# Substitutions in an antibody Fv against a viral helix-turn-helix protein

The target was a viral helix-turn-helix DNA binding domain protein.

Target sequence: MSDHQRTLRTVAEANGWTRRVESPWSWWSESYVRETGGQSERIHLRWRQGRLTDVAAYNHIGVIVVPKRAKVREVRELLESARE

Starting Fv, numbered sequentially along each chain: VH: EVQLVQSGAEVKKPGSSVKVSCKASGGRFRFSVFSWVRQAPGQGLEWMGVITPLFDATNYAQKFQGRVTITADESTSTAYMELSSLRSEDTAVYYCARDELVVNLENSRIYWGQGTLVTVSS VL: NFMLTQPHSVSESPGKTVTISCTRSSGSIGDNGVQWYQQRPGSAPTTVIYDNSRRPSGVPDRFSGSIDSSSNSASLTISGLKTEDEADYYCQSSEITEFVYVFGGGTKLTVL

Binding was never measured; all structures and outcomes described here were computed predictions.

## 1. Heavy 31 and 101, light 94

Following substitution of heavy phenylalanine 31 to tyrosine, heavy leucine 101 to isoleucine and light serine 94 to tyrosine, the Fv was predicted to bind far more weakly. In the parent, the best design so far, heavy Phe31 and Leu101 both lay against target Leu78, while light Ser94 grazed target Ile61 and Gly62. The mutant could not be placed reliably, so the damaging substitution remained unidentified, and the parent was kept.

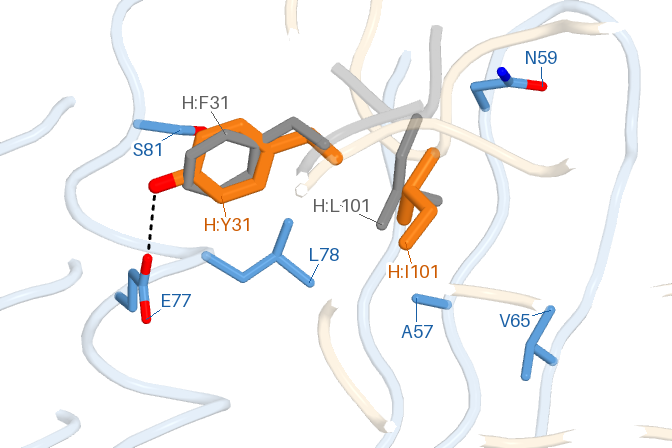
Heavy leucine 101 to isoleucine and phenylalanine 31 to tyrosine near target Val65, Glu77 and Leu78, with old side chains gray, new ones orange and target residues blue. Only one of the repeated predictions is pictured each time, with dashes for its possible hydrogen bonds; the discussion ignores those that don't recur across predictions.

## 2. Heavy 30, 33 and 55

With heavy arginine 30 changed to tyrosine, valine 33 to isoleucine and phenylalanine 55 to tryptophan, the modelled interaction suffered severely. Heavy Arg30 had formed a salt bridge with target Glu77, while heavy Val33 and Phe55 had covered target Val63 and Val65, respectively. Lost charge or crowding may have contributed, but no dependable complex emerged, and the mutant was dropped.

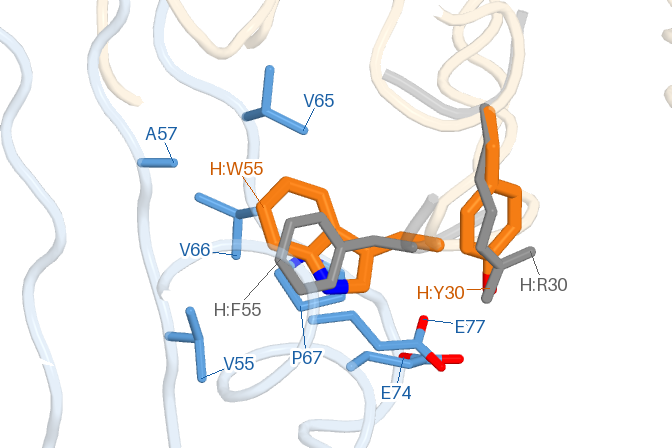
Heavy phenylalanine 55 to tryptophan and arginine 30 to tyrosine near target Val65, Pro67 and Glu77.

## 3. Heavy 31, light 35 and 51

Changing heavy phenylalanine 31 to leucine, light glutamine 35 to leucine and light aspartate 51 to threonine hardly altered predicted binding. Heavy Leu31 retained target Ser81 but lost Glu77 and Leu78, and light Leu35 lost target Ile61. Light Thr51 gained a hydrogen bond to the backbone of target His60, possibly compensating. The parent stayed.

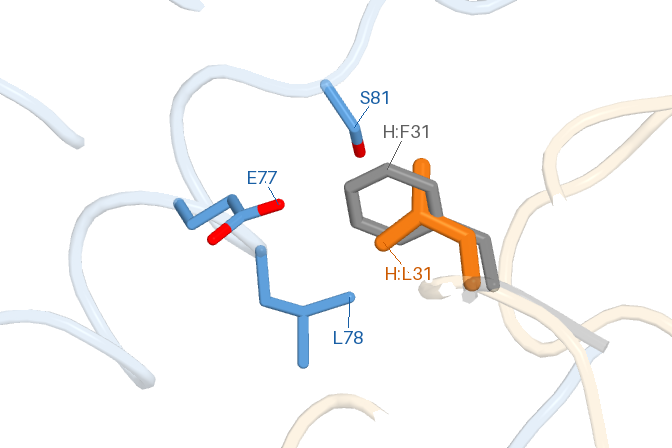
Heavy phenylalanine 31 to leucine beside target Glu77, Leu78 and Ser81.

## 4. Light 96

After substitution of light isoleucine 96 to proline, the Fv was expected to bind about as strongly as before. Isoleucine had touched target Tyr58 and Ile64, whereas proline reached only Ile64, suggesting that the tyrosine contact was dispensable. The parent was retained.

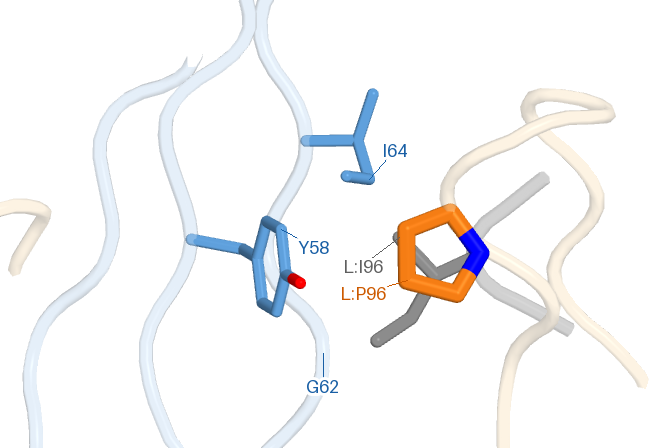
Light isoleucine 96 to proline beside target Tyr58 and Ile64.

## 5. Heavy 30 and 55, light 94

In the mutant combining heavy arginine 30 to lysine, heavy phenylalanine 55 to methionine and light serine 94 to glycine, the computed interaction deteriorated sharply. The ring of heavy Phe55 had spanned target Val65, Pro67, Glu74 and Leu78. Flexible methionine might fill that space poorly, but without a trustworthy structure or separate mutants the cause stayed uncertain. None was kept.

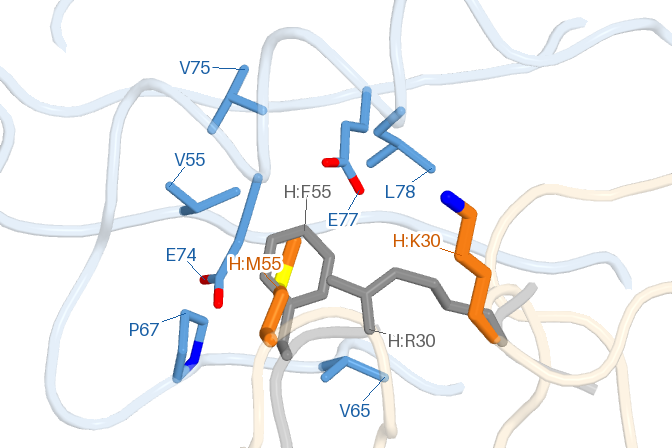
Heavy phenylalanine 55 to methionine and arginine 30 to lysine near target Val65, Glu77 and Leu78.

## 6. Heavy 30, 57 and 105

Together, heavy arginine 30 to lysine, alanine 57 to valine and leucine 105 to phenylalanine reduced predicted binding. Heavy Lys30 preserved the salt bridge, Phe105 extended from target Thr36 to Gly37 and Gln39, and heavy Val57 met target Val66 instead of Pro67. Elsewhere, heavy Thr52 and Leu101 lost target Val65, and heavy Phe55 lost target Pro67. These losses may have outweighed the gains, and the parent stood.

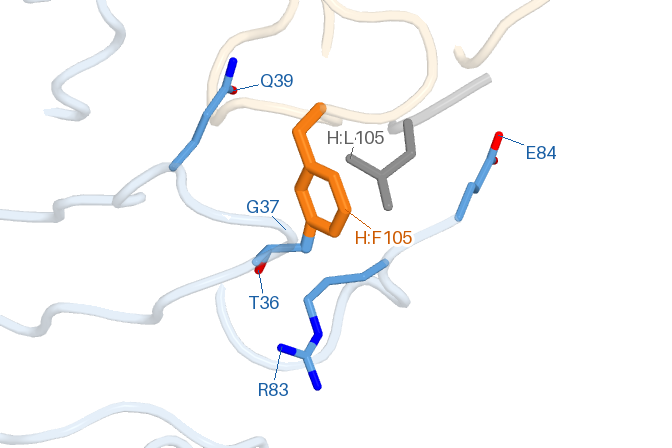
Heavy leucine 105 to phenylalanine beside target Thr36, Gly37 and Gln39.

## 7. Heavy 100, light 33 and 96

Following heavy glutamate 100 to serine, light glycine 33 to serine and light isoleucine 96 to proline, the Fv was predicted to bind more strongly. Light Ser33 hydrogen-bonded to the backbone of target His60 and touched Ile61, where glycine had made no lasting contact. Heavy Ser100 kept the backbone bond to target Asn59 while shedding a charge. Light Pro96 again touched target Ile64 and had been neutral alone, so one or both serines probably helped. This mutant became the parent.

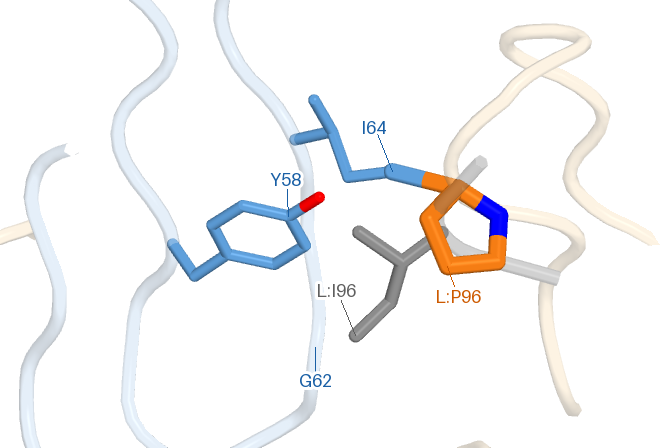
Light isoleucine 96 to proline near target Tyr58, Gly62 and Ile64.

## 8. Heavy 54 and 102

With heavy leucine 54 changed to threonine and valine 102 to arginine, the modelled interaction suffered greatly. Heavy Thr54 lost leucine's contacts with the target helix at Glu74, Glu77 and Leu78. Heavy Arg102 replaced glancing contacts with hydrogen bonds and a salt bridge to target Glu41, but approached the positive target Arg34. Lost packing, repulsion or both could explain the result. The parent was kept.

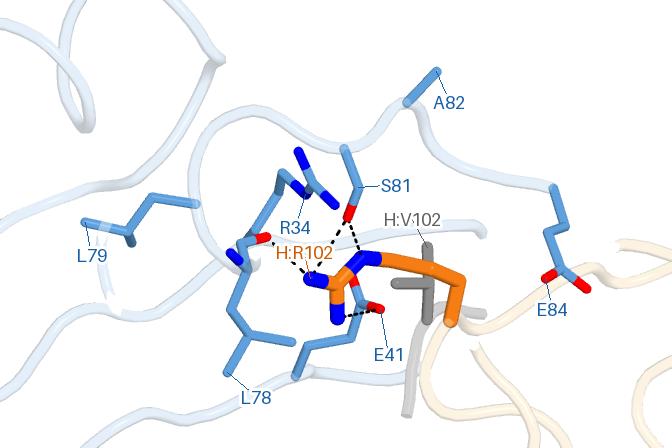
Heavy valine 102 to arginine among target Arg34, Glu41 and Leu78.

## 9. Heavy 28, light 54

Changing heavy arginine 28 to leucine and light arginine 54 to leucine sharply reduced predicted binding. Heavy Arg28 had engaged target Glu84 and the Ala82 backbone, and light Arg54 the backbone of target Gly38. A leucine side chain cannot make such polar bonds, although the mutant's position was too uncertain to confirm this explanation. It was set aside.

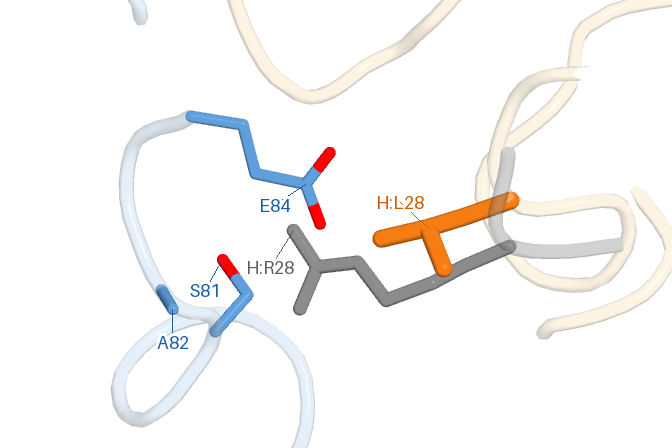
Heavy arginine 28 to leucine near target Ala82 and Glu84.

## 10. Heavy 55

After heavy phenylalanine 55 was changed to glutamine, the Fv was expected to bind far more weakly. No reliable complex remained, and here a single substitution was responsible. A polar amide presumably could not replace the ring that had bridged the target's strand at Val65 and its helix at Leu78. Phenylalanine was retained.

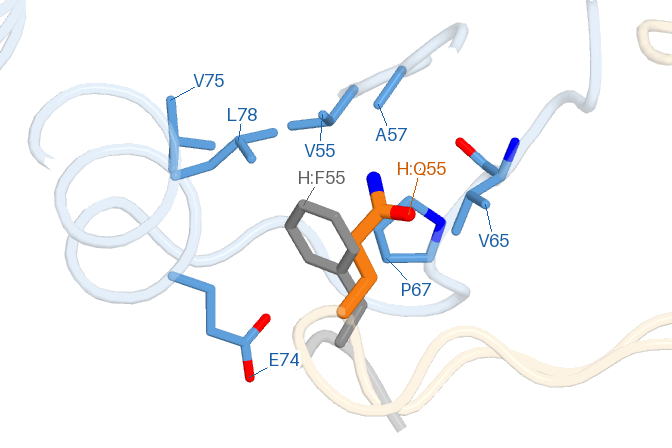
Heavy phenylalanine 55 to glutamine, overlaid on the parent's pose, near target Val65, Pro67 and Leu78.

## 11. Heavy 30 and 101, light 96

For the mutant carrying heavy arginine 30 to lysine, heavy leucine 101 to phenylalanine and light proline 96 to glycine, the computed interaction suffered. Heavy Lys30 still paired with target Glu77, and heavy Phe101 added target Ala57 and Val65 to its Leu78 contact. Light Gly96 only brushed target Ile64 and may have loosened its own loop, but the contacts did not settle the cause. The parent remained.

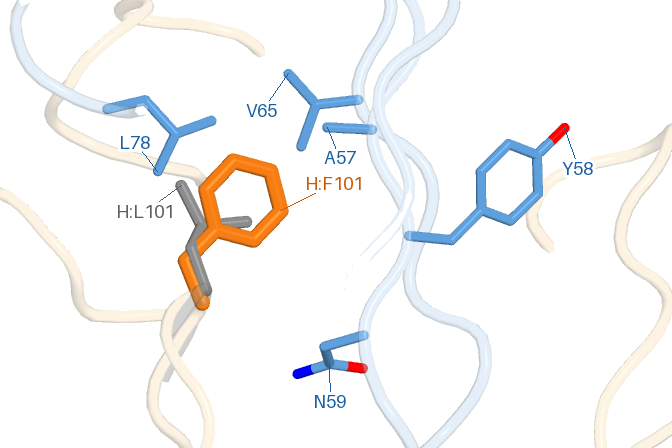
Heavy leucine 101 to phenylalanine among target Ala57, Val65 and Leu78.

## 12. Heavy 99, light 54

Heavy aspartate 99 to histidine, with light arginine 54 to lysine, left predicted binding about the same. Heavy His99 stayed against target Ile61 but lost the bond to Asn59, and light Lys54 lost the bond to target Gly38. Heavy Arg28 also released target Ala82 and Glu84. These polar contacts thus seemed dispensable, making their loss an incomplete explanation for mutant 9. Neither substitution was adopted.

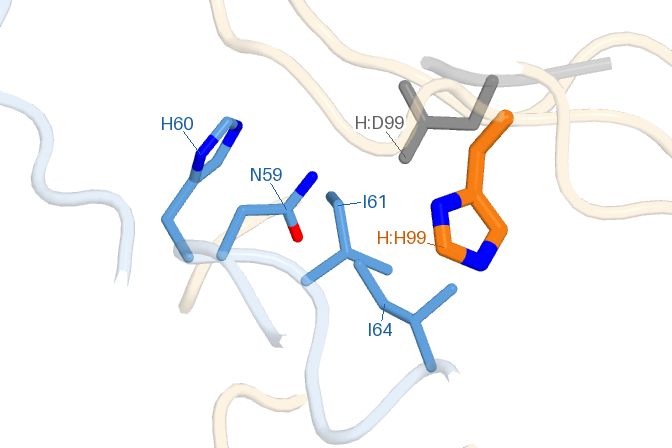
Heavy aspartate 99 to histidine beside target Asn59 and Ile61.

## 13. Heavy 52 and 101, light 97

Following heavy threonine 52 to methionine, heavy leucine 101 to lysine and light threonine 97 to phenylalanine, predicted binding was far weaker. The original residues had met target Val65, Leu78 and, marginally, Ile64, respectively. Charge or added bulk may have suited this nonpolar surface poorly, but the model gave no credible arrangement to examine. The parent stayed.

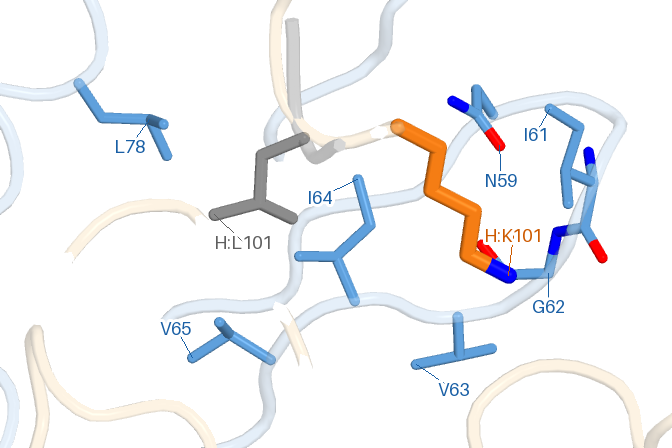
Heavy leucine 101 to lysine near target Asn59, Val65 and Leu78.

## 14. Heavy 30 and 101

With heavy arginine 30 changed to tyrosine and leucine 101 to serine, the modelled interaction weakened drastically. Tyrosine could not reproduce the salt bridge to target Glu77, and serine offered little nonpolar surface to target Leu78. Either might have mattered; the mutant found no well-defined position and was discarded.

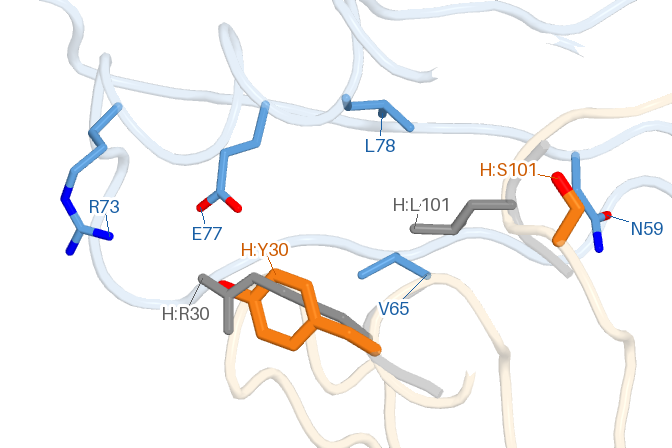
Heavy leucine 101 to serine and arginine 30 to tyrosine, overlaid on the parent's pose, near target Glu77 and Leu78.

## 15. Heavy 99 and 100

Changing heavy aspartate 99 to glutamine and serine 100 to leucine greatly reduced predicted binding. Heavy Gln99 touched target Val63 instead of Asn59 and Ile61, while heavy Leu100 kept its backbone bond to target Asn59. Since the tolerated heavy His99 had retained target Ile61, losing that contact may have mattered, as may leucine's bulk. The parent was kept.

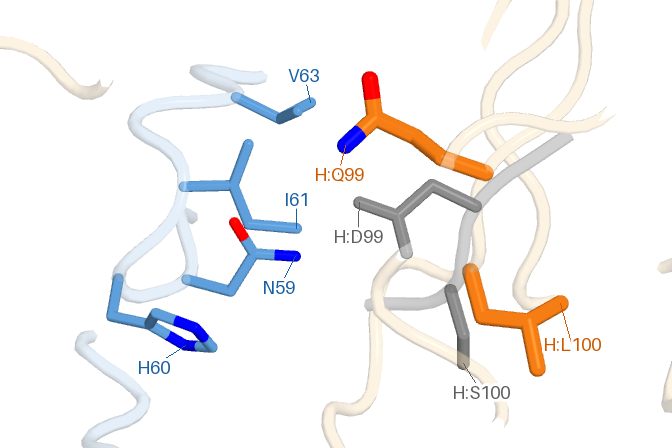
Heavy aspartate 99 to glutamine and serine 100 to leucine near target Asn59, Ile61 and Val63.

## 16. Light 99

After substitution of light phenylalanine 99 to proline, the Fv was predicted to bind more strongly. Proline retained target Ile64 but gave up Val66, so contacts alone did not explain the gain. Its constrained backbone may have favored a suitable loop shape. This mutant became the parent.

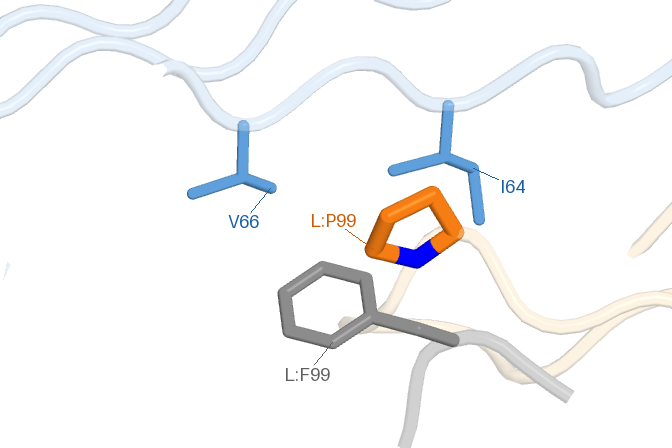
Light phenylalanine 99 to proline beside target Ile64 and Val66.

## 17. Heavy 108 and 110

With heavy serine 108 changed to aspartate and isoleucine 110 to threonine, the computed interaction benefited. Heavy Asp108 hydrogen-bonded to target His60, which serine had only skimmed, while heavy Thr110 gave up a marginal contact with target Ile61. Hydrogen bonds also appeared from the heavy Leu101 backbone to target Asn59, and from light Gln35 to the target Ile61 backbone. Pairing a carboxylate with histidine plausibly helped, although neither substitution was tested alone. Both were carried forward.

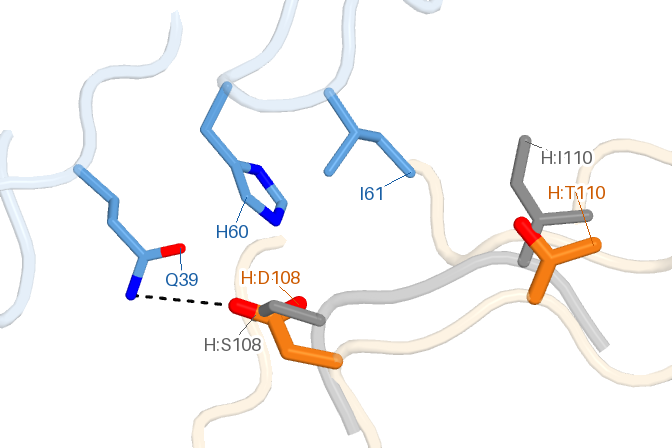
Heavy serine 108 to aspartate and isoleucine 110 to threonine near target His60 and Ile61.

## The resulting Fv and the target's preferences

Mutant 17 was the best overall, with a confidently modelled interface and far better predicted binding than the start. It carried heavy Ser100, Asp108 and Thr110, and light Ser33, Pro96 and Pro99.

Final sequence: VH: EVQLVQSGAEVKKPGSSVKVSCKASGGRFRFSVFSWVRQAPGQGLEWMGVITPLFDATNYAQKFQGRVTITADESTSTAYMELSSLRSEDTAVYYCARDSLVVNLENDRTYWGQGTLVTVSS VL: NFMLTQPHSVSESPGKTVTISCTRSSGSIGDNSVQWYQQRPGSAPTTVIYDNSRRPSGVPDRFSGSIDSSSNSASLTISGLKTEDEADYYCQSSEPTEPVYVFGGGTKLTVL

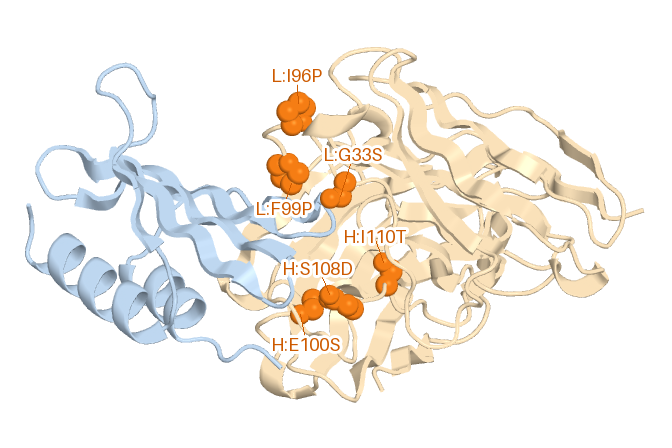
The final complex, with the target pale blue, the Fv pale orange and side chains differing from the start as orange spheres.

The predictions favored nonpolar cover for the target surface around Val65 and Leu78. The clearest case was heavy Phe55. Combined substitutions gave less direct support for leucines at heavy 54 and 101, and for heavy Arg30 opposite target Glu77.

At the target's Asn59 to Ile61 segment, the favored designs offered hydrogen bonds from compact polar residues, light Ser33 and heavy Asp108, and from the backbone of heavy 100 and 101, while heavy Asp99 rested against target Ile61. Beside target Ile64, proline was preferred to phenylalanine at light 99 and tolerated at light 96.

The predictions disfavored glutamine at heavy 55 and combinations that put polar residues at heavy 54 or 101, placed arginine near target Arg34, or replaced both heavy Arg28 and light Arg54 with leucine. Extra contacts from larger side chains did not by themselves signal stronger predicted binding.